Interviewer: The target is a DUF2786 domain-containing protein from Acetobacteraceae.

Target sequence: MRANDAAKLARVLALLGSDQDGERAAAALAAHRLMHRLGLTWDDVLMAKPEAEPARPVPPPPDLLGAVESRLRQAQRENEDLRRSIAQLRRRLEATIQRPPRRDEDD

Starting nanobody, numbered sequentially: EVQLVESGGGQVETGGSLRLSCQASGSTSSIILTAWFRQRPGKEREFVATILHDDDYTTYGSSVKGRFTISRDNAKSTVYLQMNSLKPEDTAVYYCYALTDDDRSWGQGTQVTVSS

Predicted starting complex, target first:
């Protein structure tokens, strides 16, 4: 369903909240006609069916794929560097724990 | 914002005909539908007819179907209600109504009286 058509349908359906029977009747008739034009049923709109969106991937252009691959490689290198930094910090922390702490004996 | 002005009301004998006009002004391109309602003495407003502006599709209340015709002249921003074979029970104040993208508007009403 196109966004413009959905907005128009929503505007019409909002009249179903009217206190006037006539406005609700007009809304129902307009919605019926709009659904007919769109080729939809109320089940299509209101019933949440588990629709598998068939993914027919159109492969991205080669330039776009290359850019994504380059970003992936960059992110992997940054991850590796961060892991190396974490290992280094752990080693420094472990060395600190191995030293007896110089405690606040005076005081 | 849309303003609506009705005209064409009056007194007519049973079996007669009358044509109401509703002229719209303002943001008329935003109108999704135009409708006629009526309020009979002692009753609430009731739906009479509607016309969709996208495709001029028309729909009528059961009590007027076959006797009343709604139509639209886009160049004049005017919607008409042709009322034929009028009956005393058609006596009412007839209101023009417009639903727009953002708002809804009512006209001031025009009196139709069908005498026996």
């Amino acid at each position: 369903m196109r966004a413009n058509d959905a907005a128009k349908l929503a505007r019409v359906l909002a009249l179903l909240g009217s206190d006037q029977d006539g406005e609700r009747a007009a809304a129902a008739l307009a919605a019926h006609r709009l659904m007919h034009r769109l080729g939809l049923t109320w089940d299509d709109v209101l019933m949440a069916k588990p629709e598998a969106e068939p993914a027919r991937p159109v492969p991205p252009p080669p330039d776009l794929l290359g850019a994504v691959e380059s970003r992936l490689r960059q992110a992997q290198r940054e991850n590796e560097d961060l892991r190396r930094s974490i290992a280094q910090l752990r080693r420094r922390l472990e060395a600190t724990i191995q030293r007896p702490p110089r405690r606040d004996e005076d005081d | 914002e849309v303003q609506l002005v009705e005209s064409g009301g009056g007194q007519v004998e049973t079996g007669g005909s009358l044509r109401l006009s509703c002229q719209a002004s303002g943001s008329t391109s935003s109108i999704i539908l135009t409708a006629w309602f009526r309020q009979r003495p002692g009753k609430e407003r009731e739906f009479v007819a509607t016309i969709l502006h996208d495709d001029d599709y028309t729909t009528y209340g059961s009590s007027v179907k076959g006797r009343f015709t709604i139509s639209r002249d886009n160049a004049k921003s005017t919607v008409y209600l042709q009322m034929n074979s009028l009956k005393p029970e058609d006596t009412a104040v007839y209101y023009c109504y417009a639903l727009t993208d953002d708002d809804r508007s009512w006209g001031q009403g025009t009196q139709v009286t069908v005498s026996s």

Designer: Every structure and effect on binding here is computed, not measured.

Interviewer: What does Tyr57Gln do, in the binder's CDR2?

Designer: Predicted affinity falls. Neither version has a reliable pose, so contacts cannot explain losing the ring. The starting design remains the reference, our best so far.

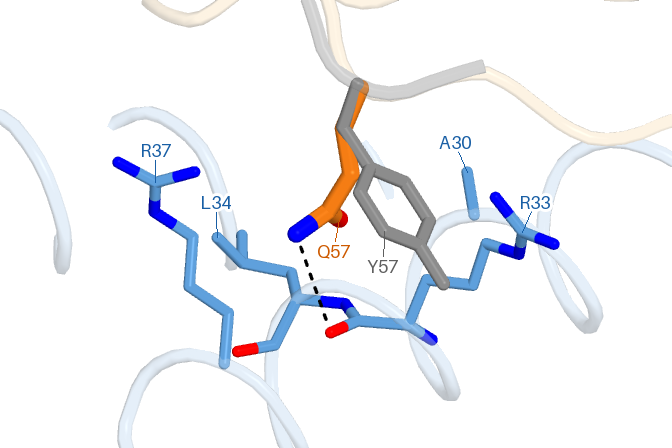
Tyr57Gln near target Arg33 and Leu34, with the binders overlaid, the old side chain gray, the new one orange and target residues blue. These views use one predicted model apiece and draw its polar contacts as dashes; a bond that most other predictions lack is treated as absent in the text.

Interviewer: And Thr100Lys, in CDR3?

Designer: It scores below the reference and is dropped. It adds a positive charge, but with both poses uncertain, the cause is unclear.

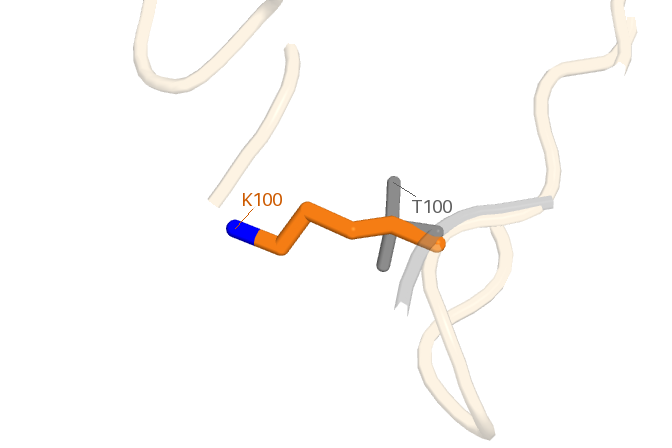
Thr100Lys, overlaid, with no target residue close enough to draw.

Interviewer: What about Thr58Pro, in CDR2?

Designer: That is a predicted gain, and it becomes the reference. The model now settles on a pose, although Pro58 makes no consistent target contact. Proline restricts the backbone, so it may help by shaping the loop.

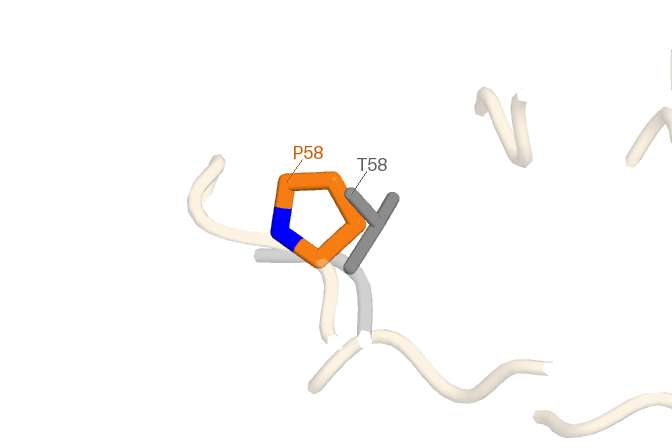
Thr58Pro, with no target residue close enough to draw.

Interviewer: How does Asp54Glu fare in the same loop?

Designer: It is less likely to bind, by the model. Asp54 forms salt bridges with the target's Lys8 and Arg37. Glutamate keeps the charge and reaches farther, yet the pose becomes uncertain, leaving the loss unexplained. Aspartate stays.

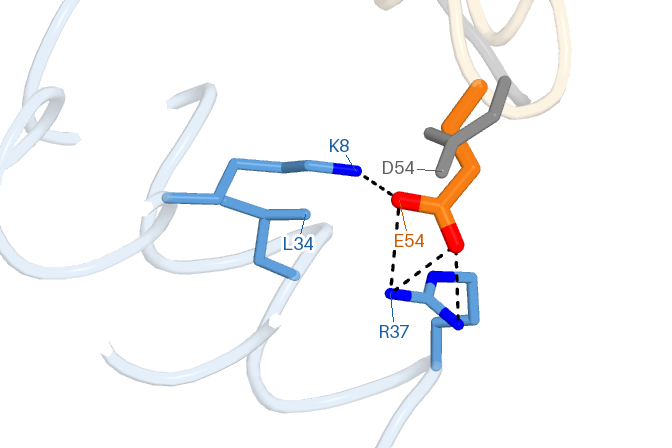
Asp54Glu beside target Lys8, Leu34 and Arg37.

Interviewer: Next door, Asp55Tyr?

Designer: Predicted affinity falls sharply. Asp55 lies against target Arg33 and Arg37 and pairs its charge with Arg33. Tyrosine gives no dependable pose, plausibly because a neutral ring cannot supply that salt bridge.

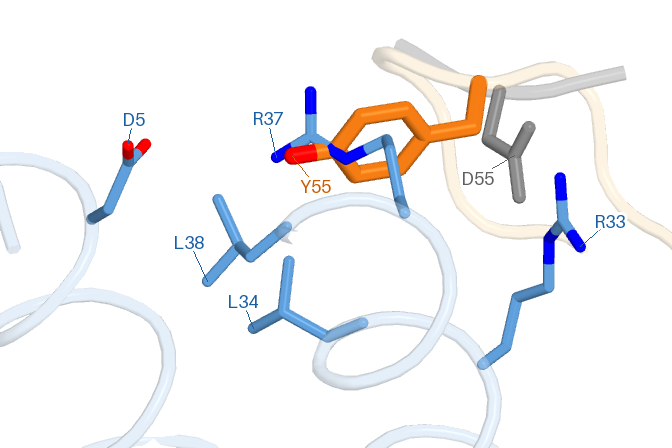
Asp55Tyr, overlaid, near target Arg33 and Arg37.

Interviewer: What happens with Leu52Ile + Asp54Met?

Designer: The pair scores below the reference. Leu52 rests against target Arg33 and Leu34, while Asp54 bridges to Lys8 and Arg37. One substitution moves a branch point and the other removes a charge. The new pose is uncertain, and this round cannot separate their effects.

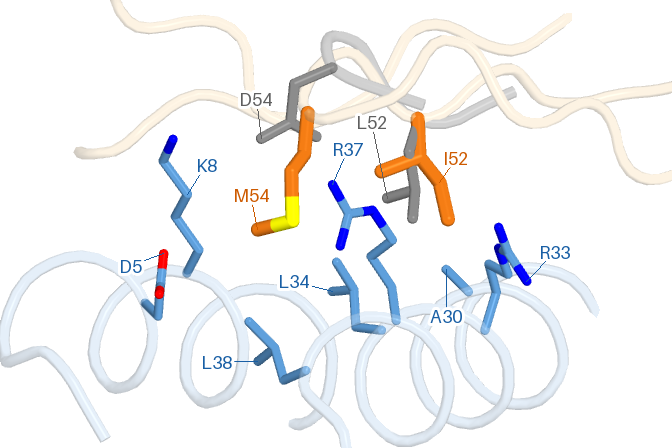
Leu52Ile + Asp54Met near target Lys8, Arg33, Leu34 and Arg37.

Interviewer: And Ile32Val + Leu99Ile, in CDR1 and CDR3?

Designer: A large predicted loss. Binder Ile32 touches target Lys8 and Arg11, and Leu99 covers Arg11, Val12 and Leu15. Both replacements stay hydrophobic, yet no reliable pose emerges. Shape probably matters along this helix, though neither substitution can be blamed individually.

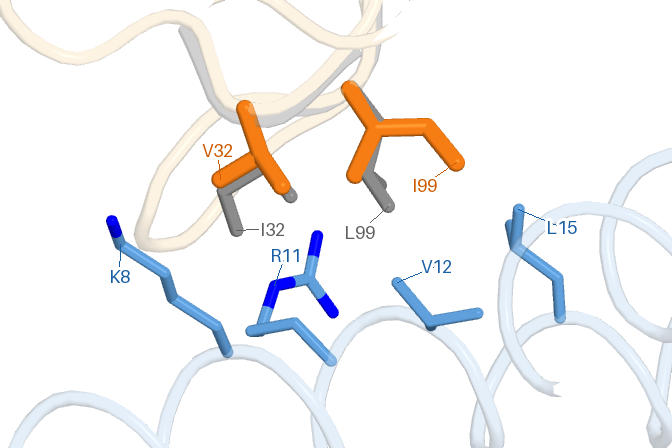
Ile32Val + Leu99Ile, overlaid, near target Lys8, Arg11, Val12 and Leu15.

Interviewer: What does Leu52Gln do?

Designer: Predicted affinity drops, and the pose becomes uncertain. A polar amide is probably a poorer partner than leucine for target Leu34 and the hydrocarbon stem of Arg33. Leu52 stays.

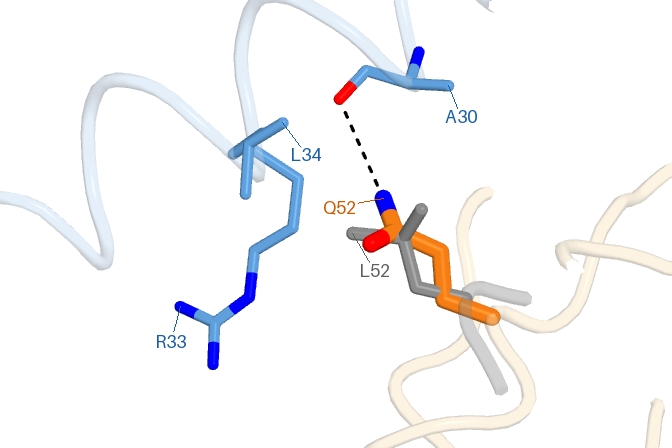
Leu52Gln beside target Ala30, Arg33 and Leu34.

Interviewer: And Asp54Met on its own?

Designer: It scores level with the reference, which keeps aspartate. Methionine gives up the salt bridges to target Lys8 and Arg37 but settles against Leu34 and Arg37, perhaps an even trade. This suggests that Leu52Ile caused the earlier pair's loss, alone or in combination.

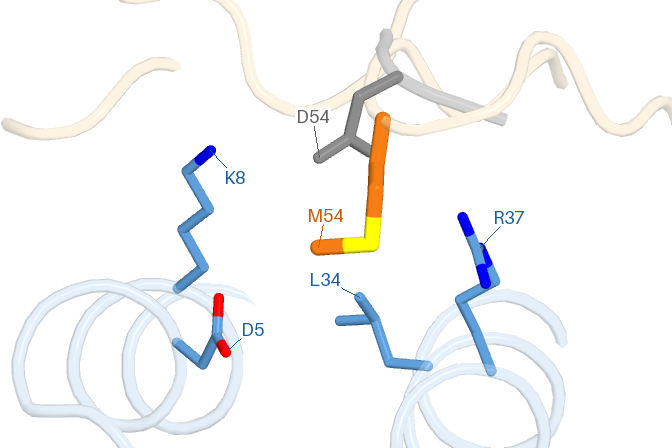
Asp54Met near target Lys8, Leu34 and Arg37.

Interviewer: How about Asp55Val?

Designer: It is far less likely to bind, by the model, and has no trustworthy pose. A small neutral residue and a large one have now both fared badly here, which points to the value of the salt bridge with target Arg33.

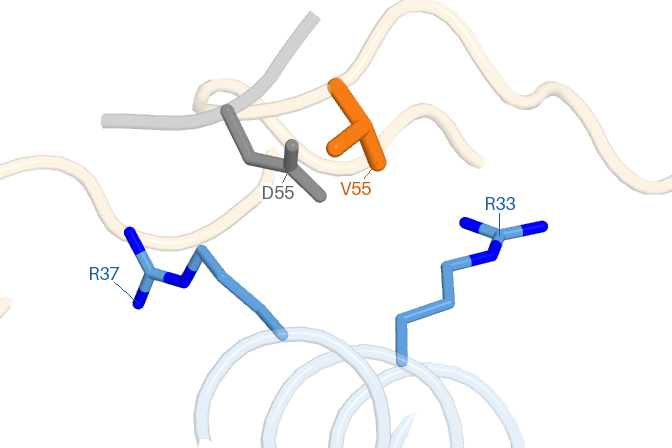
Asp55Val beside target Arg33 and Arg37.

Interviewer: What comes of Thr50Leu, in CDR2?

Designer: Predicted affinity rises sharply, making this the new reference. Thr50 has no lasting target contact, whereas leucine reaches Ala26 and Ala30. Alanines leave room on a helix face, which a longer hydrophobic side chain can plausibly fill. Elsewhere, binder Arg104 gains contact with target Glu23.

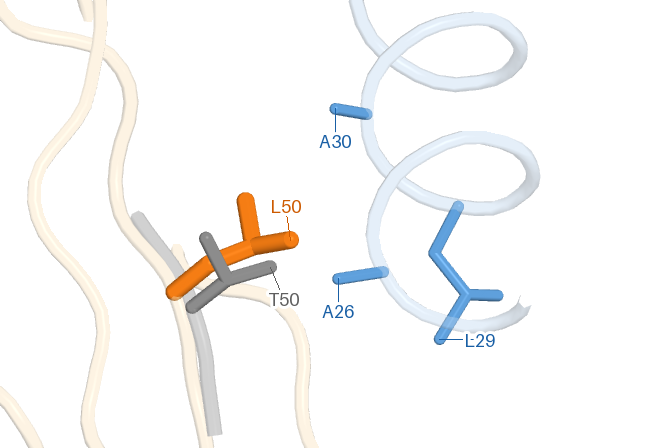
Thr50Leu facing target Ala26, Leu29 and Ala30.

Interviewer: And Leu33Asp, in CDR1?

Designer: It scores far below the reference. Both residues only graze target Val12 and Ala30, but aspartate brings a charge into nonpolar surroundings, which is probably costly. Binder Tyr97 also loses its packing and hydrogen bond with target Glu23, while binder Arg104 picks up a contact with Leu15. Leucine stays.

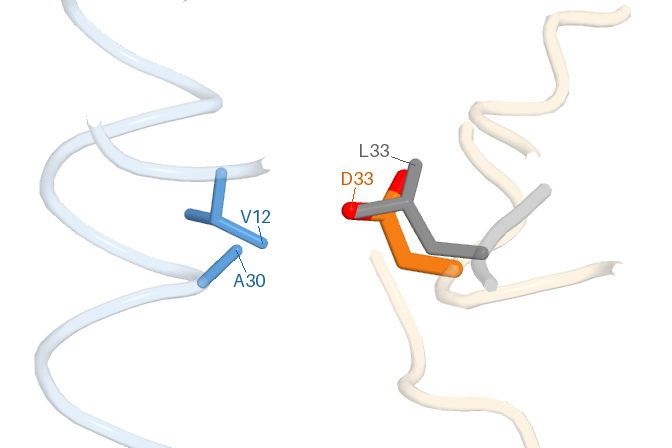
Leu33Asp near target Val12 and Ala30.

Interviewer: What about Leu33Phe + Asp54Glu?

Designer: Together they give a predicted gain, and both enter the reference. Where leucine made only glancing contact, Phe33 presses against target Leu15, Ala26 and Ala30. Glu54 keeps the salt bridges to Lys8 and Arg37, exchanges a backbone hydrogen bond to Arg37 for packing, and sits near the like-charged Asp5. The ring's fuller fit is a tempting explanation, since Asp54Glu alone was a predicted loss. But that was in an earlier background, and Leu33Phe has not been isolated.

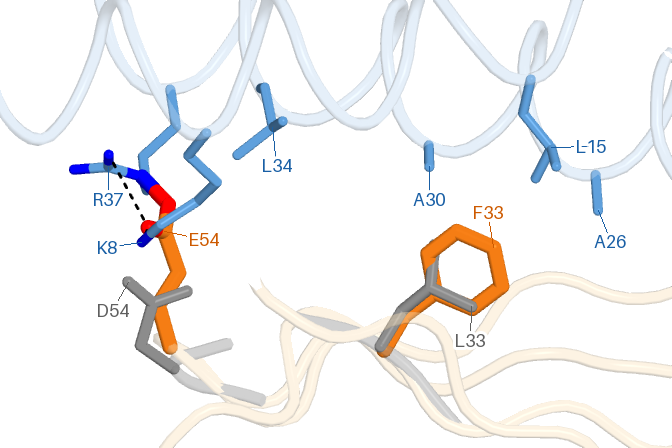
Leu33Phe + Asp54Glu, overlaid, near target Lys8, Leu15, Ala26, Ala30 and Arg37.

Interviewer: What does Leu50Thr do in this background?

Designer: Predicted affinity falls, so leucine is retained. Leu50 sits against target Ala26, while threonine just brushes Leu29. The comparison now favors leucine in both directions, consistent with a need for hydrophobic reach.

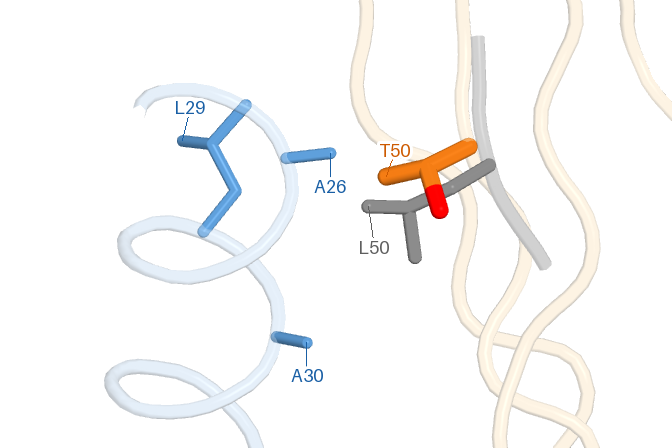
Leu50Thr facing target Ala26, Leu29 and Ala30.

Interviewer: And Tyr97Asn, in CDR3?

Designer: That brings a large predicted loss. Tyr97 lies against target Leu15 and Glu23 and hydrogen-bonds to Glu23. Asparagine holds none of these contacts, probably because it is too short, and binder Phe33 also loses touch with target Ala26. The tyrosine seems to support the neighboring packing too, and it stays.

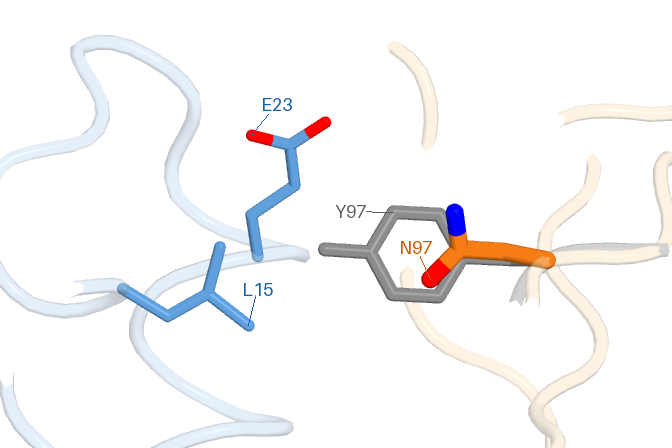
Tyr97Asn beside target Leu15 and Glu23.

Interviewer: How does Ser27Pro fare, in CDR1?

Designer: Predicted affinity is essentially unchanged. Neither residue contacts the target consistently, and restricting the backbone here brings no evident benefit. The reference stands.

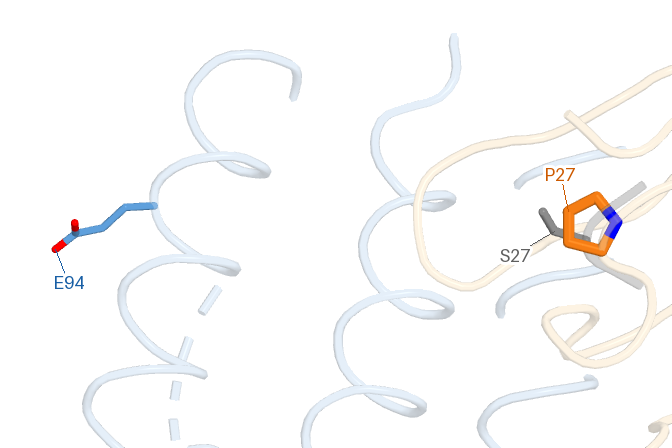
Ser27Pro with target Glu94.

Interviewer: And Ser27Tyr?

Designer: It scores about even with the reference and is not kept. Even this large ring finds no stable contact, suggesting that the position lies outside the binding surface.

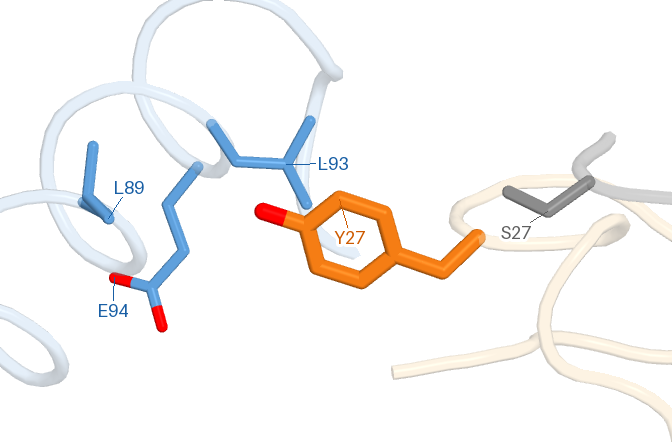
Ser27Tyr with target Leu89, Leu93 and Glu94.

Interviewer: Which design is best overall?

Designer: The one carrying Leu33Phe + Thr50Leu + Asp54Glu + Thr58Pro. By the model, it is far more likely to bind than the start, and its pose is confident.

Its sequence: EVQLVESGGGQVETGGSLRLSCQASGSTSSIIFTAWFRQRPGKEREFVALILHEDDYPTYGSSVKGRFTISRDNAKSTVYLQMNSLKPEDTAVYYCYALTDDDRSWGQGTQVTVSS

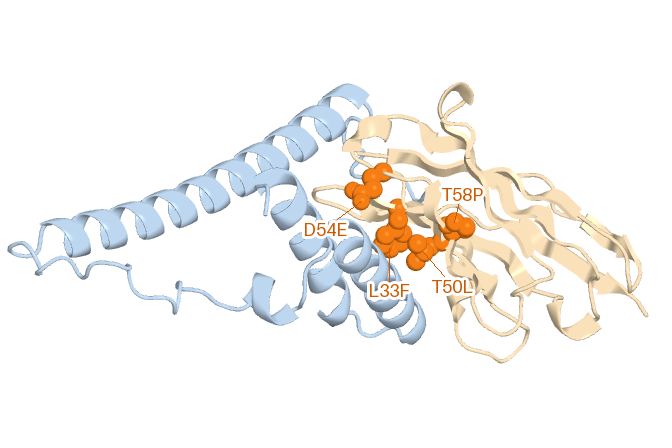
The whole final complex, with the target pale blue, the binder pale orange and side chains that differ from the start as orange spheres.

Interviewer: So what does this target want from a binder?

Designer: The predictions favor hydrophobic coverage of its helical surface, with matching charges around it. Binder Phe33 and Leu50 cover the patch formed by target Leu15, Ala26 and Ala30. Tyr97 supplies a ring against Leu15 and a hydrogen bond to Glu23. Leucine suits position 52, against Arg33 and Leu34, while Ile32 and Leu99 are best kept along the stretch from Lys8 to Leu15.

Among the charges, the model favors binder Asp55 opposite target Arg33. Position 54 is less clear-cut: an acid pairs with Lys8 and Arg37, but methionine matched aspartate. Tyr57, against Arg33, is worth keeping, and Pro58 appears to help indirectly. The final pose also has binder Phe37 and Phe47 against target Gly22, Arg104 paired with Glu23, and CDR3 hydrogen bonds to Arg11 involving the backbone, though no substitution isolates these contacts.

The predictions argue against a negative charge at binder position 33, a neutral residue at 55, lysine at 100, and polar replacements at 50 or 52. They also disfavor shrinking Tyr97, or assuming that similar hydrophobic residues are interchangeable.